# Shaping a nanobody against a haloarchaeal DNA methyltransferase

The target was methylated-DNA--protein-cysteine methyltransferase from Halobacteriales: MDAGIYALASTYLDRYVQLGVAGDRVIDVSFPKDPDEDARDDHPLFERLSAYFEGVEDDFADVAVGLTMPTNQRAVLEKVREVGYGEQVTVETLTRMTPGLDADEEADRQLARTALAENPVPLLVPDHCVRDAPSGAPPDVEQKLRSLEGL

The starting binder was a nanobody: QVQLQESGGGLVQAGGSLRLSCAASGNISSNSLMGWYRQAPGKEREFVAGILYDGIAYYADSVKGRFTISRDNAKNTVYLQMNSLKPEDTAVYYCAVINFSVGGDSPSKRYWGQGTQVTVSS

Computed backbone of the complex, before any changes:
């Protein structure tokens, strides 16, 4: 496995799902209208993503991701991955779930919102399952992912 | 934009060593990979080695144990120490940077250097 960029066209999103990869880990996910010129179309995850966009339940919890943000922001995003398919939590609940944060502290709820807004791996880190919060995905993509999961 | 300048290529006898350098200028993300690809005549460009901003390194199987990648984040420079060189290592070596996304709708982008020739004679 090398470092590279992979892209899958999604009719559901009216966009590509583009993966940035290093080794066996996904480092980023983005949703451009046109794929990178060098993007490959043969990432093994693409069979699962195609099924997910057709309505097959998948939470991608076993997919290795590489999160490089500061420790507290990373902890938030790691807890987002524990929210199951078709489930949702508030920012307050997410903050409470996150070790080292205090949900009664506005600064800690804001740290959680910042982690969600700066999520480099939306969809796989399912920030669309956090209510009243920003997403690392474009707003139209976030809305479509929520709709797909019945949220 | 990112611009890349390779150096350190040349002619070396089999068993010898070379050290490649690549200086990057422009916006290099703290969520980035710097690395090296190579292309021999008539072959596809292939991954050689890459290193993430936090120092995690990846190697192609064909170079594991012989090549070492490192990066100096203060200088935005990546190095490839190539030891025990073989004629099969002969290729143009390209520096590459991938700036991964840090959220929003700014997709990741890969940038290429101009390449530097490495020739290993038997």
């Amino acid at each position: 496995m090398d470092a590279g960029i992979y892209a899958l066209a999604s009719t559901y999103l009216d966009r590509y799902v583009q993966l940035g990869v290093a080794g066996d880990r996904v480092i980023d996910v983005s949703f451009p209208k046109d794929p990178d010129e060098d993007a490959r179309d043969d990432h093994p995850l693409f069979e699962r993503l195609s099924a997910y966009f057709e309505g097959v339940e998948d939470d991608f919890a076993d997919v290795a991701v590489g999160l490089t943000m500061p420790t507290n922001q990373r902890a938030v995003l790691e807890k987002v991955r524990e929210v199951g398919y078709g489930e949702q939590v508030t920012v307050e609940t997410l903050t409470r779930m996150t070790p080292g944060l205090d949900a009664d502290e506005e600064a800690d709820r804001q740290l959680a919102r910042t982690a969600l807004a700066e999520n480099p791996v939306p969809l796989l880190v399912p920030d669309h399952c956090v209510r009243d919060a920003p997403s690392g995905a474009p707003p139209d993509v976030e809305q479509k992912l929520r709709s797909l999961e019945g949220l | 934009q990112v611009q890349l300048q390779e150096s350190g290529g040349g002619l070396v006898q089999a068993g010898g060593s070379l050290r490649l350098s690549c200086a990057a200028s422009g916006n290099i993300s703290s969520n980035s990979l710097m690395g090296w690809y190579r292309q021999a005549p008539g072959k596809e460009r292939e991954f050689v080695a890459g290193i993430l901003y936090d120092g995690i390194a990846y190697y192609a199987d064909s170079v594991k144990g012989r090549f070492t990648i490192s990066r100096d984040n203060a200088k935005n420079t990546v190095y490839l120490q190539m030891n025990s060189l073989k004629p099969e290592d002969t290729a143009v070596y390209y520096c590459a940077v991938i700036n991964f996304s840090v959220g929003g709708d700014s997709p990741s982008k890969r940038y290429w250097g101009q390449g530097t020739q490495v020739t290993v004679s038997s």

The site centred on target strands carrying Gly4, Ile5, Gly20 to Ala22 and Ile27 to Ser30. Neighbouring target loops contributed Ala3, the acidic stretch Asp36 to Asp38, and Gly136 to Pro138. The nanobody engaged this surface mainly through its CDR3 loop, supported by CDR1, CDR2 and the framework.

All structures and binding changes were computed, and none was checked experimentally. Numbering is sequential along each chain, and every swap was made in the binder, on the best design so far.

## Trial 1

The swaps p.Phe100Val and p.Lys109Met altered CDR3. Phe100 had rested against target Gly20, Ile27 and Asp28, while Lys109 grazed target Ile5 and Asp36. The design ranked worse. Valine met target Asp28 and Pro120, and several binder contacts with target Ala3 disappeared. Valine was probably too small to replace the ring.

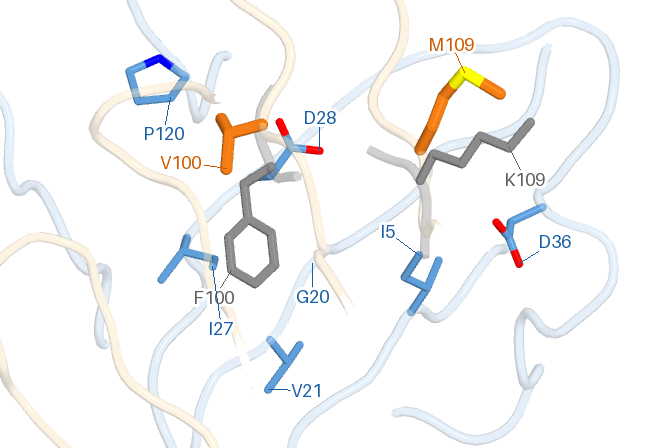
The swaps p.Phe100Val and p.Lys109Met near target Ile5, Gly20 and Ile27, with old side chains gray, new ones orange and target residues blue. Each close-up shows one of several predicted models, with close polar atoms joined by dashes; a bond that most other predictions lack is treated as absent in the text.

## Trial 2

Next came p.Leu33Ile in CDR1 and p.Leu52Trp in CDR2. Leu33 had contacted target Ala3, and Leu52 had skimmed target Ala22, Arg25 and Ile27. This was a far poorer predicted binder, with no reliable placement. Isoleucine's branching or tryptophan's bulk may have spoiled the fit.

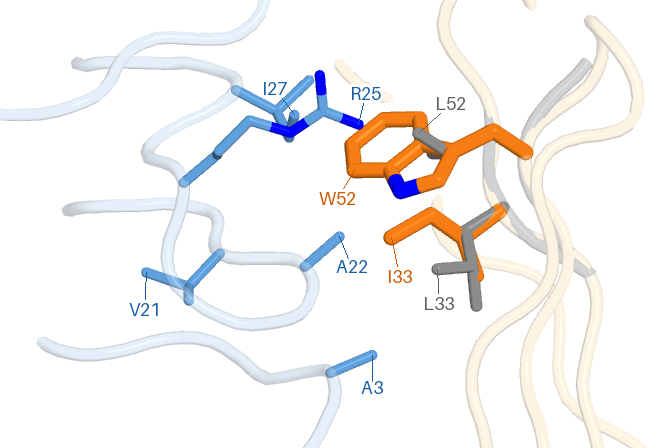
The swaps p.Leu52Trp and p.Leu33Ile, overlaid on the earlier pose, near target Ala3 and Ala22.

## Trial 3

In CDR3, p.Ser101Gly removed a side chain lying against target Asp28, and p.Arg110Met replaced an arginine salt-bridged to target Asp38. The modelled interface improved greatly, and both swaps were carried forward. Gly101 kept a backbone hydrogen bond to target Asp28, while Met110 only brushed target Ile5 and Asp38. Binder Phe100 gained target Val21, and binder Ser108 gained target Ile5 and Asp28. The loop may have settled better, though neither swap was tested alone.

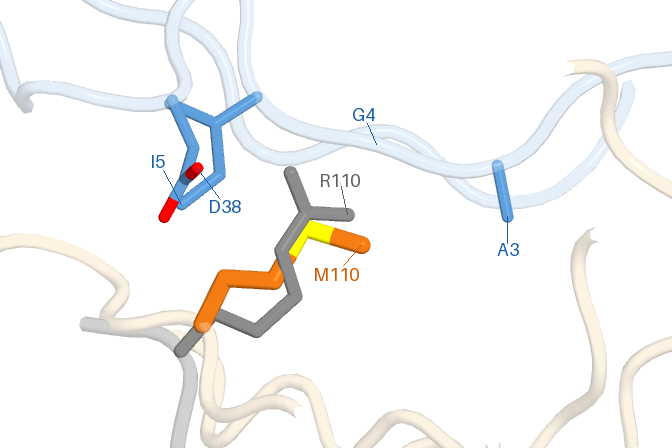
The swap p.Arg110Met beside target Ile5 and Asp38.

## Trial 4

The swaps p.Gly104Met and p.Ser108Trp enlarged two CDR3 residues. Gly104 had shared a backbone hydrogen bond with target Gly136, and Ser108 had touched target Ile5 and bonded to target Asp28. The variant ranked far worse and could not be placed with confidence, possibly because of crowding.

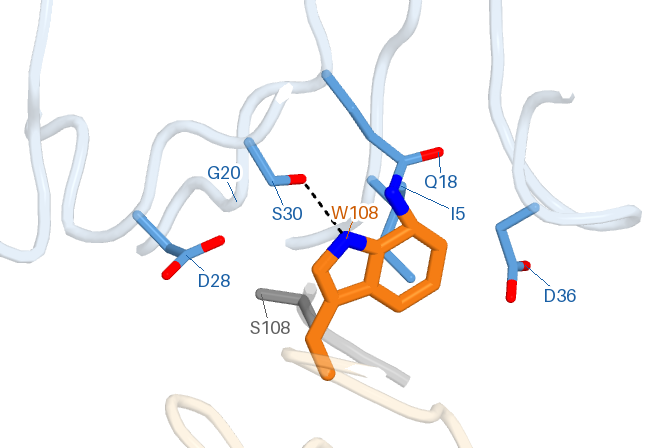
The swap p.Ser108Trp near target Ile5, Gln18 and Asp28.

## Trial 5

The CDR3 swaps p.Asp105Arg and p.Pro107Leu replaced residues that grazed the target, Asp105 at Pro138 and Pro107 at Gln18 and Ser30. The ranking hardly moved, and neither was kept. Arginine reached target Glu118 and leucine target Pro32, but these contacts brought no evident net benefit.

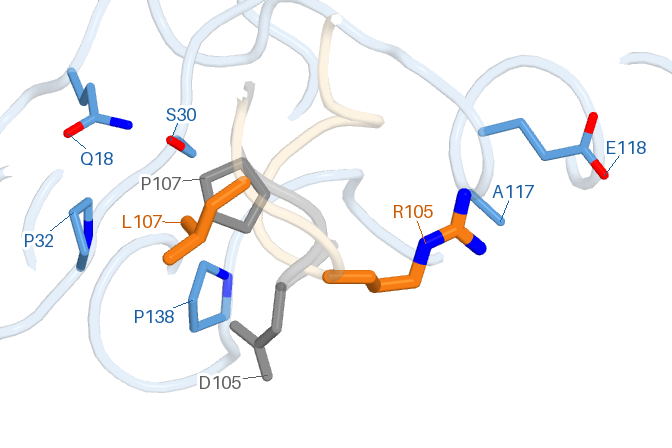
The swaps p.Pro107Leu and p.Asp105Arg near target Pro32 and Glu118.

## Trial 6

Here p.Tyr58Glu in CDR2 accompanied p.Gly104Gln. Tyr58 had lain against target Ala22 and Gly23, and Gly104 had bonded to target Gly136. The result was superior by the score and became the best design so far. Glu58 hydrogen-bonded to the target backbone at Gly23. Gln104 did so at Val29, Phe31 and Gly136, and also contacted target Ser30, Ala137 and Pro138. Polar groups pairing with exposed backbone plausibly helped, although binder Gly101 lost its bond to target Asp28.

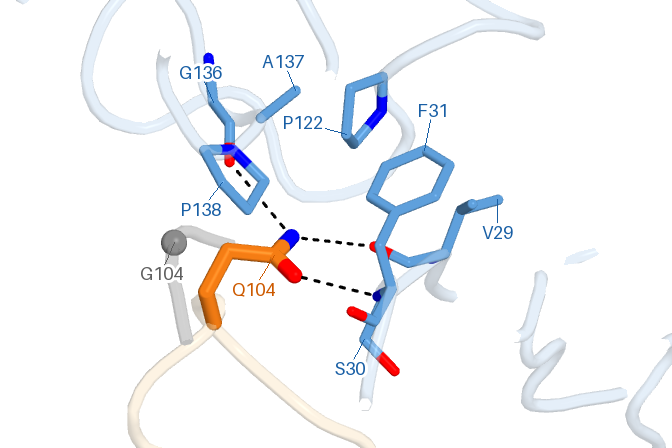
The swap p.Gly104Gln among target Val29, Phe31 and Gly136.

## Trial 7

This trial paired p.Asn31Lys in CDR1 with p.Ile98Val in CDR3. Asn31 had skimmed target Ile27 and Thr68, while Ile98 sat against target Ala3 and Gly4. The modelled interface deteriorated. Lysine reached target Thr68, but valine only grazed target Gly4 and Ile5, suggesting that isoleucine's extra carbon mattered.

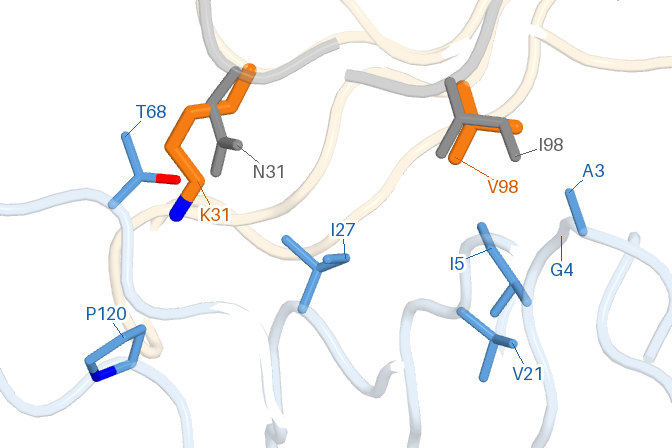
The swaps p.Ile98Val and p.Asn31Lys near target Ala3, Gly4 and Thr68.

## Trial 8

The swaps p.Leu33Phe and p.Ser108Trp put rings where leucine had met target Ala3 and serine target Ile5 and Asp28. The design ranked far worse. Trp108 spread across the target strands, but the binder shifted and its framework residues Tyr37 and Phe47 lost target Ala3. The added bulk probably displaced more useful interactions.

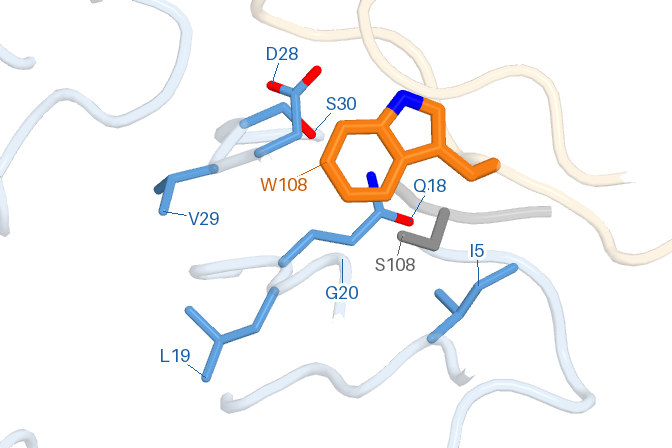
The swap p.Ser108Trp near target Gln18 and Asp28, with the old binder overlaid on the new pose.

## Trial 9

With p.Ile98Leu and p.Phe100Asn, the changes fell on residues covering target Ala3 and Gly4, and target Gly20 to Ala22 and Ile27, respectively. A far poorer predicted binder resulted. The pose moved, with Leu98 against target Ile5 and Gly20, and Asn100 hydrogen-bonded to target Asp28. That bond apparently could not replace the hydrophobic packing.

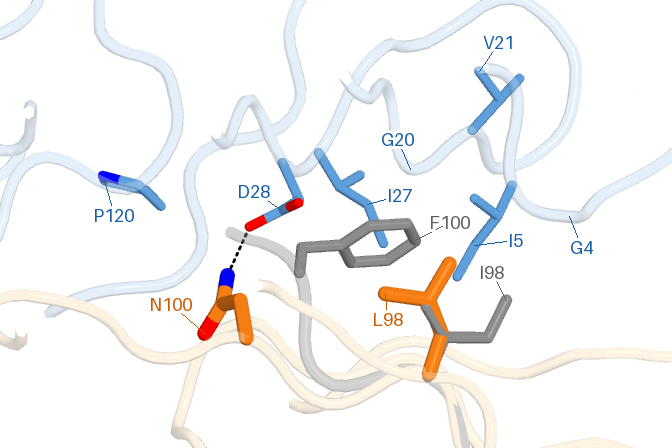
The swaps p.Phe100Asn and p.Ile98Leu near target Gly20 and Asp28, with the old binder overlaid on the new pose.

## Trial 10

Before p.Leu52Tyr and p.Pro107Ile, the leucine had lightly touched target Ala22, and the proline target Gln18 and Ser30. The variant was far inferior by the score. Tyr52 bonded to the backbone of target Ala22, but binder Leu33 lost target Ala3, and binder Gln104 lost target Val29 and Ser30. Accommodating the ring may have disturbed those contacts.

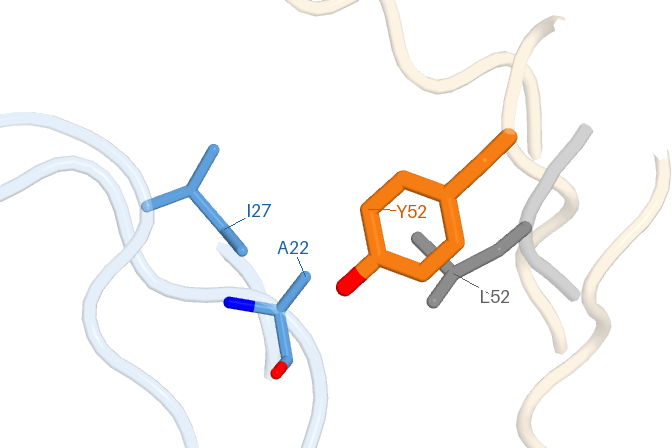
The swap p.Leu52Tyr beside target Ala22 and Ile27.

## Trial 11

The swaps p.Gly101Trp and p.Ser108Asn replaced a glycine grazing target Asp28 and Pro120 and a serine contacting target Ile5 and Asp28. The modelled interface deteriorated sharply. Asn108 kept the bond to target Asp28 and Trp101 made little contact, while the binder shifted and its Phe100 left target Val21 and Ala22. Larger residues probably reshaped the loop.

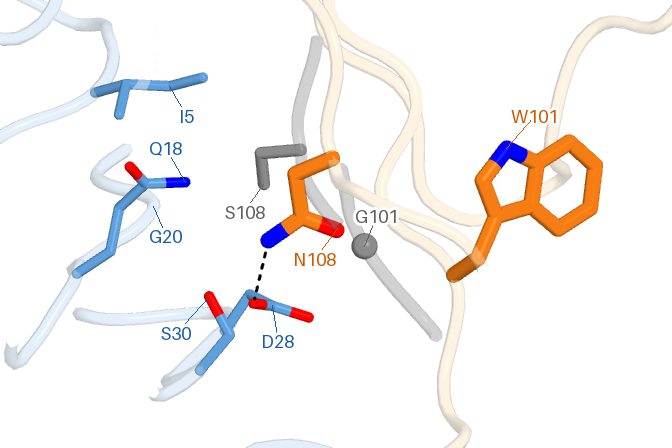
The swaps p.Ser108Asn and p.Gly101Trp near target Ile5 and Asp28.

## Trial 12

In CDR3, p.Val102Thr changed a residue skimming target Glu118, and p.Gln104Gly removed the glutamine bonded to target Val29, Phe31 and Gly136. The design ranked about level and was not retained. Thr102 remained peripheral, while Gly104 bonded to target Val29 and Gly136 through its backbone. Glutamine thus seemed dispensable here, which cautioned against crediting it alone for trial 6.

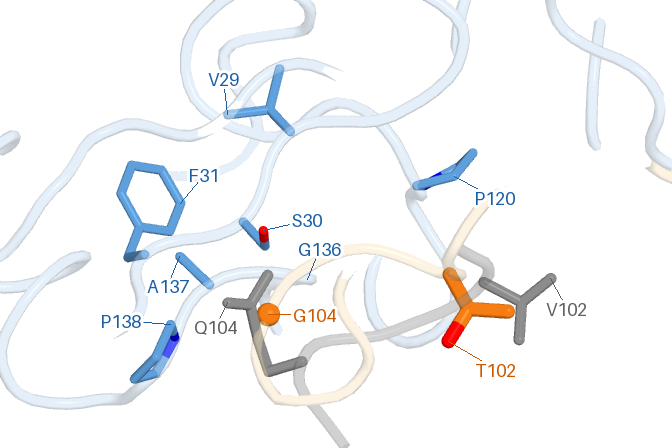
The swaps p.Gln104Gly and p.Val102Thr near target Val29, Pro120 and Gly136.

## Trial 13

The pair p.Leu33Ile and p.Phe100Trp altered the leucine on target Ala3 and the ring on target Gly20 to Ala22 and Ile27. It ranked far worse, and no dependable pose emerged. Both residues stayed hydrophobic, so shape was the likelier problem.

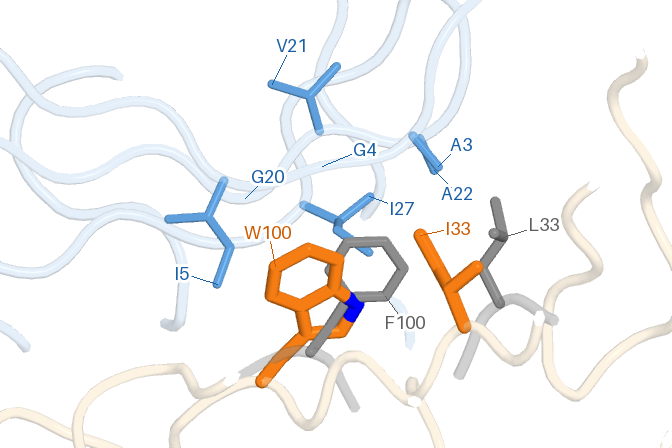
The swaps p.Phe100Trp and p.Leu33Ile near target Ala3, Val21 and Ile27.

## Trial 14

The swaps p.Glu58Tyr and p.Gly101Ser restored starting residues. Glu58 had bonded to target Gly23, and Gly101 had brushed target Asp28 and Pro120. This was a poorer predicted binder. Tyr58 lacked that hydrogen bond, and although Ser101 bonded to target Asp28, binder Phe100 lost target Ala22. Either reversal could have been responsible.

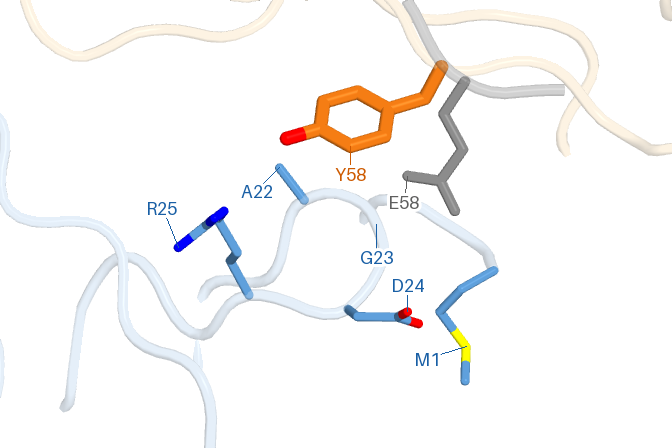
The swap p.Glu58Tyr beside target Ala22 and Gly23.

## Trial 15

Next, p.Leu33Trp and p.Glu58Arg replaced the partners of target Ala3 and Gly23, respectively. By the score, the variant was far inferior. Trp33 still met target Ala3, but binder Phe47 no longer did, and Arg58 lacked the backbone bond. Binder Phe47 had lost the same contact in trial 8, suggesting that rings at position 33 interfered with it.

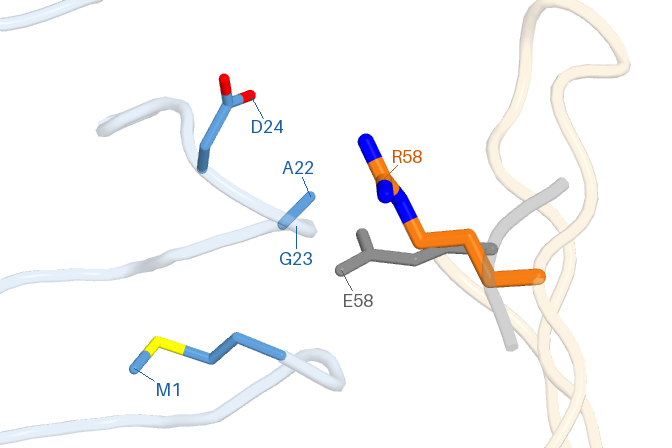
The swap p.Glu58Arg near target Met1, Gly23 and Asp24.

## Trial 16

This trial combined p.Gly101Ala, at the glycine grazing target Asp28, with p.Gln104Gly, at the glutamine bonded to target Val29, Phe31 and Gly136. It ranked worse. Ala101 engaged target Asp28, Gly104 made only faint contacts, and binder Leu33 and Ile98 lost target Ala3. Since Gly104 had been tolerated in trial 12, alanine was the likelier cause.

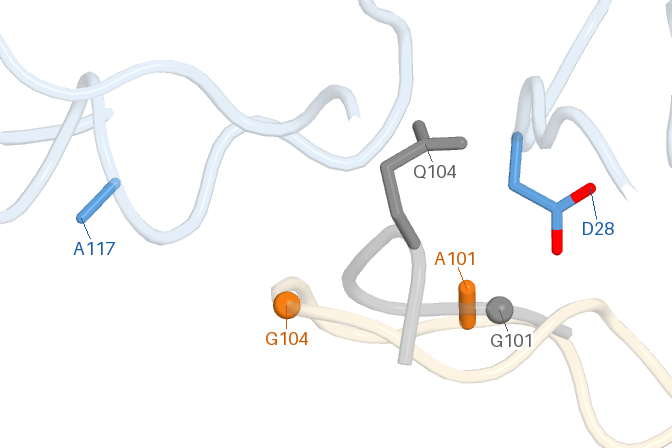
The swaps p.Gln104Gly and p.Gly101Ala near target Asp28 and Ala117, with the old binder overlaid on the new pose.

## Trial 17

The swaps p.Ile98Asn and p.Pro107Leu replaced the isoleucine on target Ala3 and Gly4 and the proline skimming target Gln18 and Ser30. The design ranked far worse, and its placement was uncertain. Leu107 had been tolerated in trial 5, so a polar amide at hydrophobic position 98 was probably the main cost.

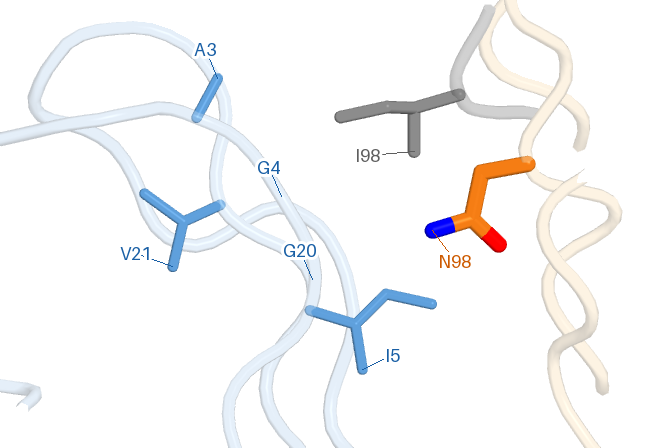
The swap p.Ile98Asn near target Ala3, Gly4 and Ile5.

## What the target wants from a binder

The best design overall came from trial 6: QVQLQESGGGLVQAGGSLRLSCAASGNISSNSLMGWYRQAPGKEREFVAGILYDGIAEYADSVKGRFTISRDNAKNTVYLQMNSLKPEDTAVYYCAVINFGVGQDSPSKMYWGQGTQVTVSS

It carried p.Tyr58Glu, p.Ser101Gly, p.Gly104Gln and p.Arg110Met, ranked far better than the start, and had a confidently predicted interface.

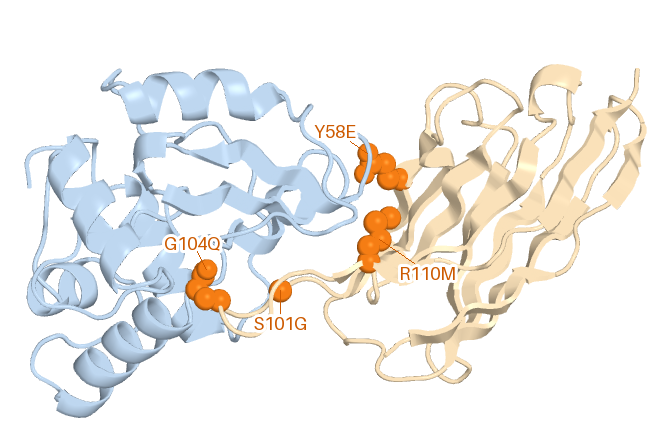
The final complex, with the target pale blue, the binder pale orange and side chains differing from the start as orange spheres.

The predictions favored a closely fitted hydrophobic centre: binder Leu33 and Ile98 against target Ala3, and binder Phe100 across target Gly20 to Ala22 and Ile27. Framework Tyr37, Phe47 and Trp112 supported the interface but were never varied.

Around that centre, they favored glycine at binder position 101, a small hydrogen-bonding serine at 108, and Glu58 facing the backbone of target Gly23. Binder Gln104 paired well with exposed target backbone, though glycine could serve, and the best design needed no salt bridge at position 110.

Because swaps came in pairs, these preferences remain inferences. The predictions argued against reshaping binder residues 33, 98 or 100 and against adding bulk at 52, 101 or 108, even where this created new contacts.